# Reading a Polar and Aromatic Binding Site, One Variant at a Time

The target is a DUF2690 domain-containing protein from Micromonospora; the sequence below may be one domain of it. The site poses a mixed chemical problem. Aromatic side chains (Y43, F63, W65, W115, Y117) offer broad greasy surfaces, but acids (D86, D112, E114, E118) sit among them, and loops such as S89 to S92 expose backbone polar groups. A binder has to cover the first, balance the second and satisfy the third.

The starting binder is an 85-residue helical minibinder. Its helix 1 and the loop after helix 2 make most of the contacts. The structures here are computed models, and the changes in binding were likewise predicted, not measured.

Target: MAATSGCGSVCDRKDPDTYYATVDGKTMRCNFIDVETPYSATYVELRYSPFCRTAWARQTGSFGWLSGVLVQSYNSNGTLRMTVDDTGSSGSWSLMVNDKGMTARACFYQYDTEWDYEAGNRRIMYCTARY

Starting binder: QVTNKEIKEGGRAVFRFLREQMKKNPENKEFAKEILKILRNQGPLSDEIIREWIEAVERLLRYFPDENQSVLRKFLEILERYRRQ

Folding the sequences together gives this model.
């Protein structure tokens, strides 16, 4: 796919499969056309939309309610920009982060107990390279 | 197919239900903690884990016959669909 202007920060925390992004006069879901999987790790894929220039994490195993996936966005200087997980997602994936002029990685996470879930204390376990 | 979203949302809703029951009546604490320990499993889902969870939810339905059971019944339905696939 030819390079687009991308969705920009408007797509941050939007669902790749239910949010309709408007980019260069076209309106479609980011999880629709020419979606790539640049990297994979244990139980997680990094997904990339060339249309939206967004990234998200897709889970590739079946786990209970204390596990999931997240995507981490990094600024061009290498600092962490934001972490977005699968809360509120329409499927087995994280919400999106903008990936235009930035990089992102996808990670699998687990909470050790329900109380760790309530406290927001999770372990980030398996992560992809940044794309 | 049953998605990780359904499993995740269902289990988290059951946790919230149990937390509220523990707040309402402290005598529910030991039973609720027992069930939560069963549902805490962290490994990849297997037929045995799903059967254990179904049994745990069935125990919850018997223990809380008068409480709003829609959360429990929904999770049971999700687990039963997962077992069949």
């Amino acid at each position: 796919m030819a390079a687009t202007s991308g969705c920009g920060s408007v797509c941050d925390r939007k669902d790749p499969d239910t949010y309709y992004a408007t980019v260069d006069g076209k309106t479609m879901r980011c999880n629709f056309i020419d979606v790539e999987t640049p990297y994979s790790a244990t139980y997680v894929e990094l997904r990339y939309s060339p249309f939206c220039r967004t990234a998200w994490a897709r889970q590739t195993g079946s786990f209970g309610w204390l596990s999931g996936v997240l995507v981490q966005s990094y600024n061009s200087n290498g600092t962490l920009r934001m972490t977005v997980d699968d809360t509120g997602s329409s499927g087995s994936w994280s919400l999106m982060v903008n990936d235009k002029g930035m990089t992102a990685r996808a990670c699998f996470y687990q909470y050790d107990t329900e109380w760790d879930y309530e406290a927001g204390n999770r372990r980030i376990m398996y992560c992809t390279a940044r794309y | 197919q049953v998605t990780n979203k359904e499993i995740k949302e269902g289990g988290r809703a059951v946790f919230r239900f149990l937390r509220e029951q523990m707040k309402k009546n402290p005598e529910n604490k030991e039973f609720a903690k027992e069930i939560l320990k069963i549902l805490r499993n962290q490994g990849p889902l297997s037929d045995e884990i799903i059967r254990e969870w179904i049994e745990a939810v069935e125990r919850l339905l018997r223990y809380f016959p008068d409480e709003n059971q829609s959360v429990l019944r929904k999770f049971l339905e999700i687990l039963e669909r997962y077992r069949r696939q």

In each variant below, changes were made to the best design so far, called the template.

## Helix 1 across the site

The first variant carried N4->H/E9->L/R16->I. Against the template, these changes were predicted to leave a far poorer binder, so the template stayed as it was. Binder N4 had rested on target Q59, its side chain hydrogen-bonded to the backbone of G61 and its own backbone to S92. E9 had no steady contact, and R16 only grazed Y117. The variant gave no trustworthy pose, so there are no new contacts to compare. Two charged residues became greasy at places with little target contact, which may have hurt, but three changes together leave the cause open.

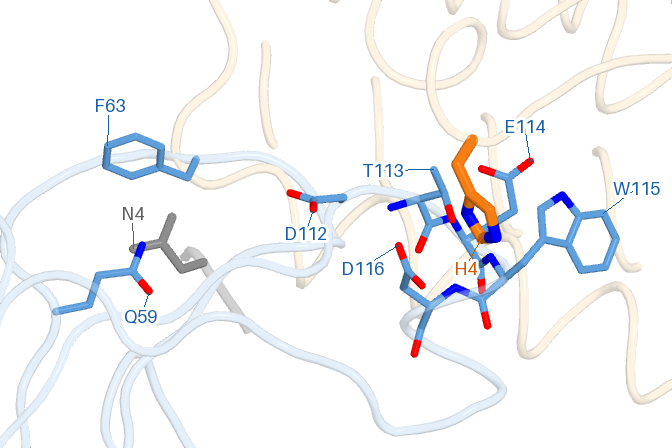
N4->H laid onto the template's pose, with the old side chain gray, the new one orange and target residues including Q59, F63 and D112 blue. Here and below, any dashes link polar atoms that lie close in one sampled model; the text follows the consensus of the predictions, so the two can differ.

The next variant was R12->W/F15->K. With both in place, the target was predicted to be engaged far worse than by the template, which was kept. Binder R12 had lain against target W65 and Y117 and hydrogen-bonded to the backbone of W65. F15 had covered W65, E114, W115, Y117 and E118. Again no reliable pose emerged. Losing the ring at 15 amid target aromatics is a plausible reason, even with acids nearby to attract a lysine, but the two changes were not separated.

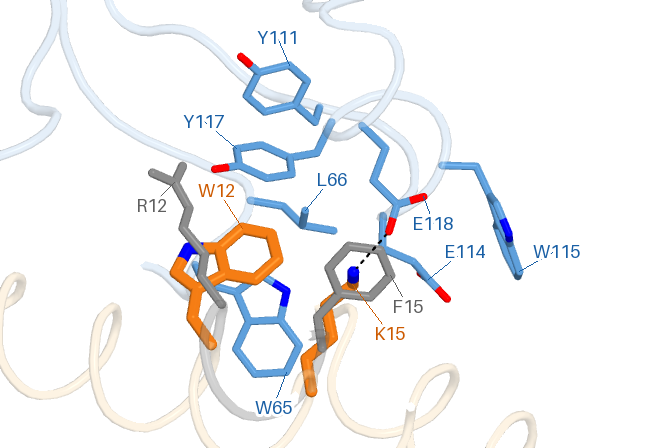
R12->W and F15->K, with target residues W65, E114, W115, Y117 and E118.

## The acidic edge and the loop at 42

Next came R19->K/I49->V. Predicted binding by this variant surpassed that of the template, and it became the new template. Binder R19 had paired its charge with target E118. K19 kept that salt bridge and also rested on W115. Position 49 had no steady contact before or after. Elsewhere, L45 reached G64 and Y82 gained a hydrogen bond to S62, while R12 lost its bond to the backbone of W65. The contacts point towards position 19, since lysine preserved the needed positive charge, but do not prove its role.

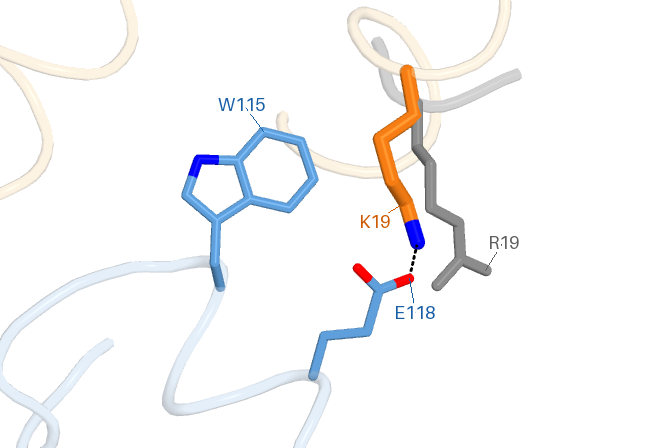
R19->K beside target W115 and E118.

The Q42->K/R62->E variant followed. Against the template, it was predicted to leave the binder essentially unchanged, and it was not carried forward. Binder Q42 had used its backbone to bond target Q110 and its side chain to bond the backbone of Y111. K42 kept the first, lost the second and formed a salt bridge with D112. It also came close to target R123, a like charge that may have offset the gain. Position 62 touched nothing steadily in either form.

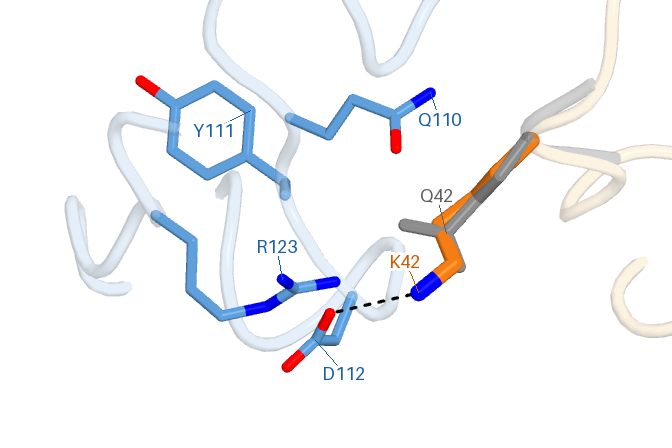
Q42->K among target Q110, Y111, D112 and R123.

## Helix 1 and the contact loop together

R12->K/E30->P/L45->A came next. With these changes, the target was predicted to be engaged better than by the template, and all three were carried forward. Binder K12 lay against target W65 and Y117, as R12 had. P30, like E30, made no steady contact. A45 gave up the backbone pairing with S62 and kept only F63 from the leucine's packing. Nearby, I7 gained F63 and Q42 reached L66, but Q42 lost its backbone bond to Q110, P44 left F63, and Y82 lost its bond to S62. These mixed contacts do not explain the gain.

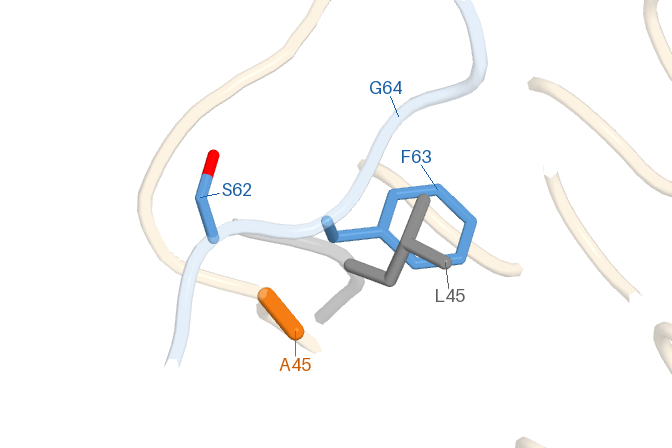
L45->A near target S62, F63 and G64.

The following variant was K19->L/W53->L. Its predicted binding trailed far behind that of the template, which stayed in place. Binder K19 had rested on target W115 and E118 and paired its charge with E118; W53 had lain against F63, G64 and W65. No dependable pose was found for the variant. Leucine cannot form a salt bridge with E118, a likely part of the loss, though W53 changed at the same time.

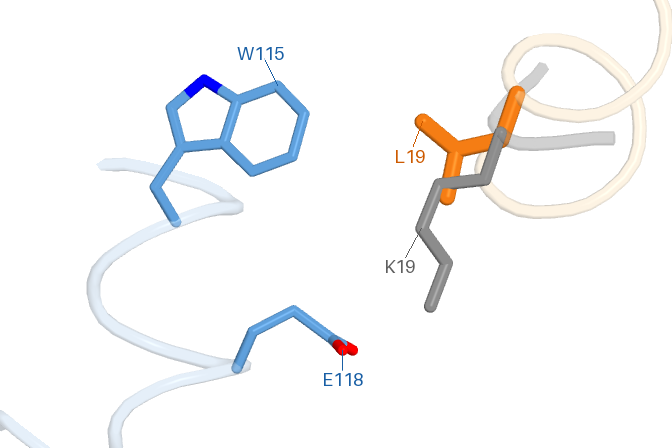
K19->L beside target W115 and E118.

G11->Q/Q42->K/A45->L was then tried. Against the template, these changes were predicted to leave a better binder, and they were carried forward. Binder G11 had only brushed target W65; Q11 lay against G64 and W65, its side chain bonding the backbone of W65. K42 recovered the backbone bond to Q110 and bonded the backbones of Y111 and D112 through its side chain, giving up L66 and S67. L45 restored the backbone pairing with S62 and the contacts with S62 and F63. N4 moved from Q59 and S92 towards S62 and F63, and K8 gained a bond to Q59, while I7 lost F63. The added polar and greasy contacts fit the gain, but it cannot be divided among the three changes.

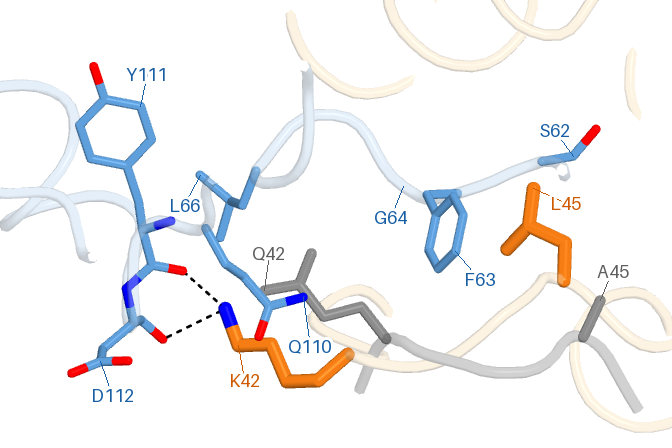
Q42->K and A45->L, with target residues S62, F63, Q110, Y111 and D112.

## The aromatic and acidic patch under F15 and P44

The next variant held F15->D/P44->E. With both in place, the target was predicted to be engaged worse than by the template, which was retained. Binder F15 had touched target W65, E114 and E118; D15 kept only W65. E44 kept F63 but lost Y43. K19 gained a salt bridge with E114, but R40 lost its own there, and L36 lost contact with the same residue. Placing an acid at 15, near E114 and E118, probably brought repulsion.

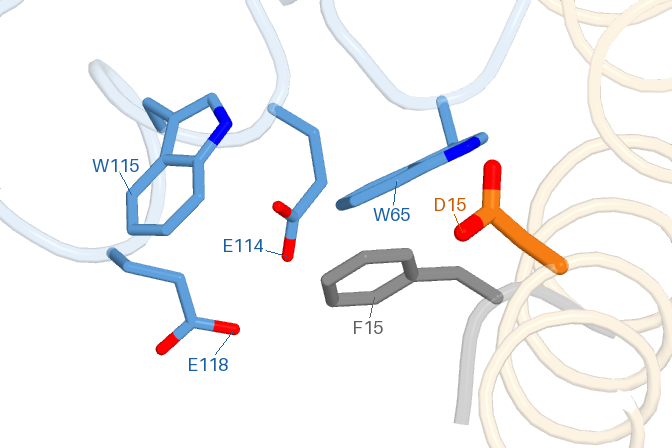
F15->D with target W65, E114, W115 and E118.

K8->I/F15->H/P44->K came after it. Predicted binding by this variant fell far below that of the template, which was kept. Binder K8 had bonded target Q59 and the backbone of S67 while lying against G64 and W65. I8 kept the packing but lost both hydrogen bonds, as a side chain without polar groups must. H15 kept W65 and E114 but not E118, and K44 kept Y43 and F63. K12 also lost its packing on Y117. The lost bonds at 8 are a likely contributor, but not an isolated one.

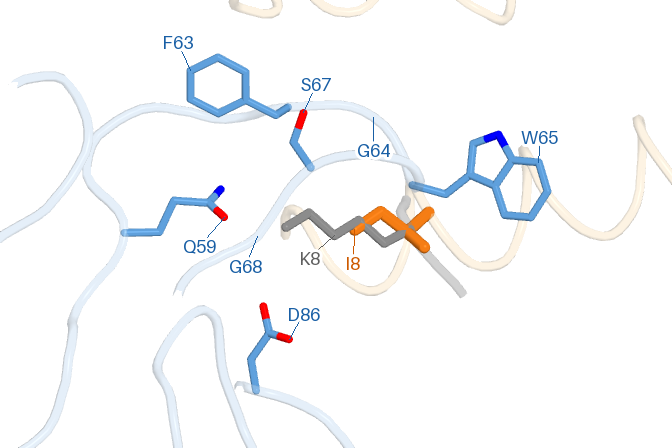
K8->I among target Q59, G64, W65, S67 and D86.

## The serine loop and the leucine at 45

K5->M/L45->M followed. Against the template, this pair was predicted to leave a poorer binder, so neither change was kept. Binder K5 had bonded the backbone of target S89 and rested on S90 and G91; M5 merely skimmed S89 and G91. M45 kept the leucine's backbone pairing with S62 and its contacts with S62 and F63. The lost hydrogen bond at 5 is therefore the more visible cause, though K12 also lost packing on Y117.

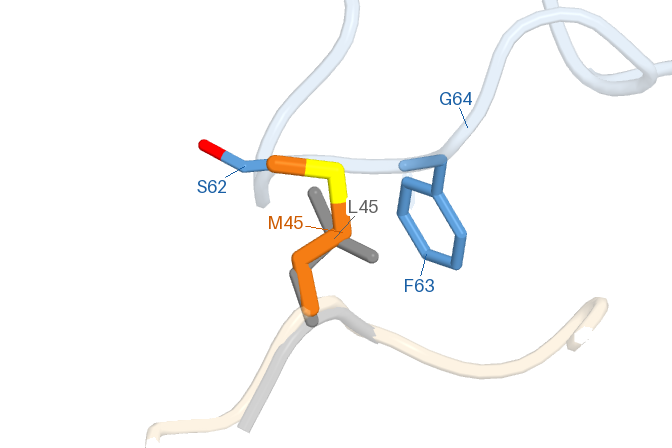
L45->M near target S62, F63 and G64.

## Helices 3 and 4 and the outer turns

The next set was S46->T/W53->Q/K74->R. With it, the target was predicted to be engaged about as well as by the template, and the template stayed. Binder W53 had just grazed target G64, and Q53 made no steady contact. Positions 46 and 74 had none before or after. L39 gained a backbone bond to W65, while Q11 lost G64, K12 its bond to Y117 and P44 its contact with Y43. The tryptophan's slight contact fits the small effect.

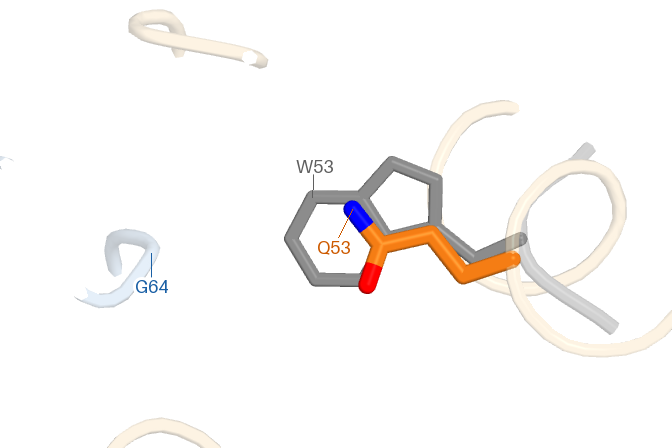
W53->Q near target G64.

N25->R/N68->E came next. Predicted binding by this variant resembled that of the template, which was unchanged. Neither binder position touched the target steadily in either form, which fits the result. K19 lost packing on target E118 and L36 on E114, with no clear predicted cost.

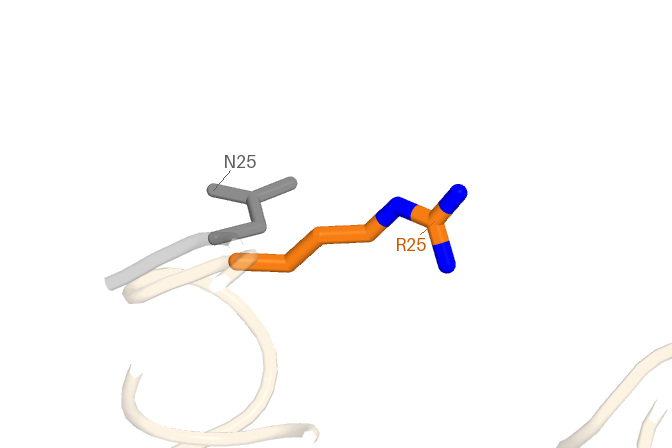
N25->R, with no target residue close enough to be drawn.

E6->D/Y82->F was the following variant. Against the template, it was predicted to leave the binder much the same, and it was not adopted. Binder position 6 had no steady contact with either acid. Both Y82 and F82 only skimmed target S62, so the tyrosine's hydroxyl appeared to matter little here.

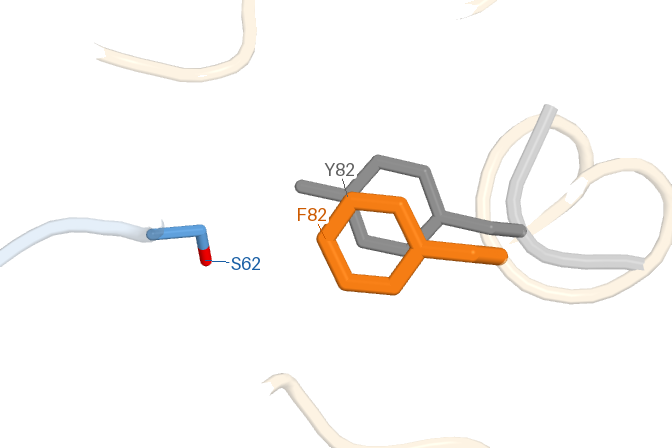
Y82->F near target S62.

## Back to helix 1, helix 2 and the loop

K5->R/L36->F was tested next. With both changes, the target was predicted to be engaged worse than by the template, which was retained. Binder R5 kept the bond to the backbone of target S89 but lost the packing on S90 and G91. F36 still covered E114 and W115. K12 lost its packing on Y117 and its bond to it. Positive charge at 5 was evidently not enough to preserve the whole fit, but the larger ring at 36 may share the blame.

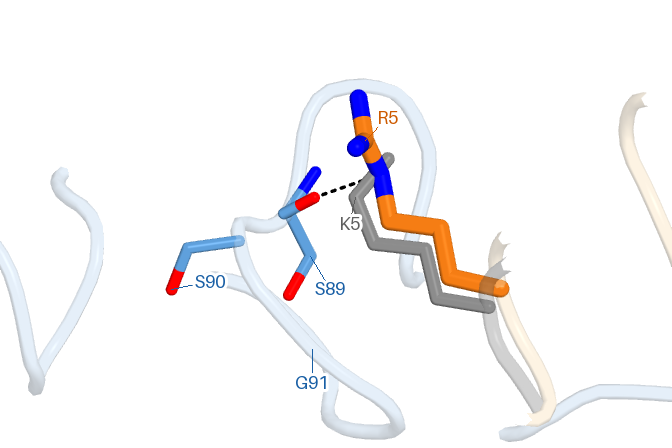
K5->R beside target S89, S90 and G91.

Then came K12->R/K42->Q. Predicted binding by this variant was about equal to that of the template, and neither change was carried forward. Binder R12 kept its packing on target W65 but lost Y117. Q42 kept the backbone bond to Q110 and the side-chain bonds to the backbones of Y111 and D112, losing only its packing on D112. Both replacements stayed polar, which probably helped them to stand in.

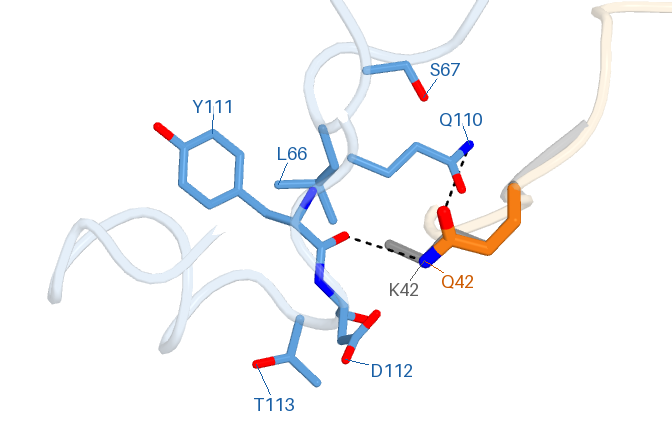
K42->Q among target L66, Q110, Y111 and D112.

N4->L/K12->I/L45->H was the last variant. Against the template, it was predicted to leave a far poorer binder, and the template stood. Binder N4 had bonded target Q59 and the backbone of F63; L4 kept only its contact with S62. I12 kept W65 but lost Y117. H45 retained the backbone pairing with S62 and the contacts with S62 and F63. Replacing polar residues at 4 and 12 with greasy ones is the likeliest problem, though the histidine cannot be cleared.

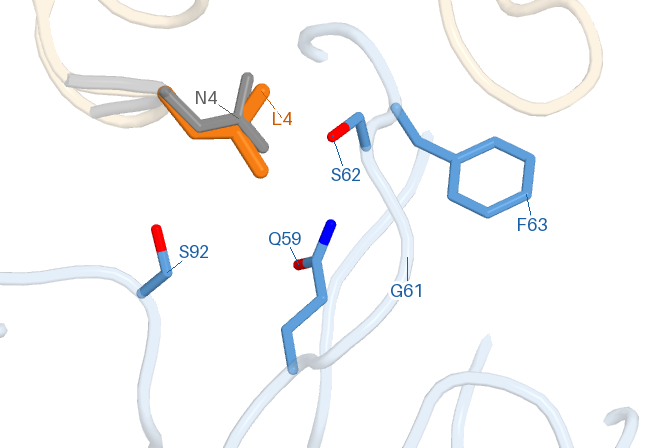
N4->L with target Q59, G61, S62, F63 and S92.

The best design was therefore the one formed by G11->Q/Q42->K/A45->L. Relative to the start, it carries G11->Q, R12->K, R19->K, E30->P, Q42->K and I49->V, with leucine back at 45. It is predicted to bind far better than the starting binder.

Final binder: QVTNKEIKEGQKAVFRFLKEQMKKNPENKPFAKEILKILRNKGPLSDEVIREWIEAVERLLRYFPDENQSVLRKFLEILERYRRQ

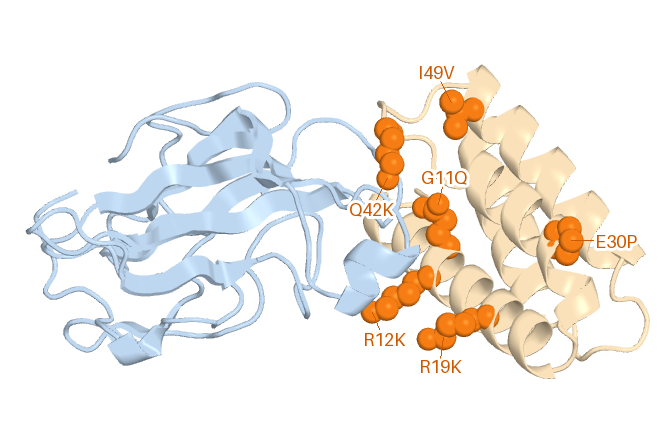
The whole final complex, with the target pale blue, the binder pale orange and the side chains that differ from the start shown as orange spheres.

## What this target wants from a binder

The predictions favor a helix 1 that is polar where it meets the loops. On the binder, N4, K5, K8 and Q11 reach target backbone groups from S62 to S67 and at S89. Greasy replacements at 4, 5 and 8 appeared only in variants predicted to be poorer, always alongside other changes. Arginine at 5 did not rescue its variant either.

At 12, a long positive side chain is favored over W65 and Y117, with lysine and arginine looking interchangeable. At 19, a positive charge facing E118 is favored, and lysine is the best-supported choice. At 15, phenylalanine suits the patch formed by W65, E114 and E118; lysine, aspartate and histidine all came in losing combinations.

In the loop, the predictions favor a polar residue at 42, where lysine and glutamine performed alike, and they give no reason to replace P44. Position 45 is less settled: leucine is in the best design, yet alanine also arrived with a gain. Positions far from the target, such as 25 and 68, offer little leverage.

Above all, avoid giving up hydrogen bonds or charge pairs for grease, and avoid placing acids beside E114 and E118.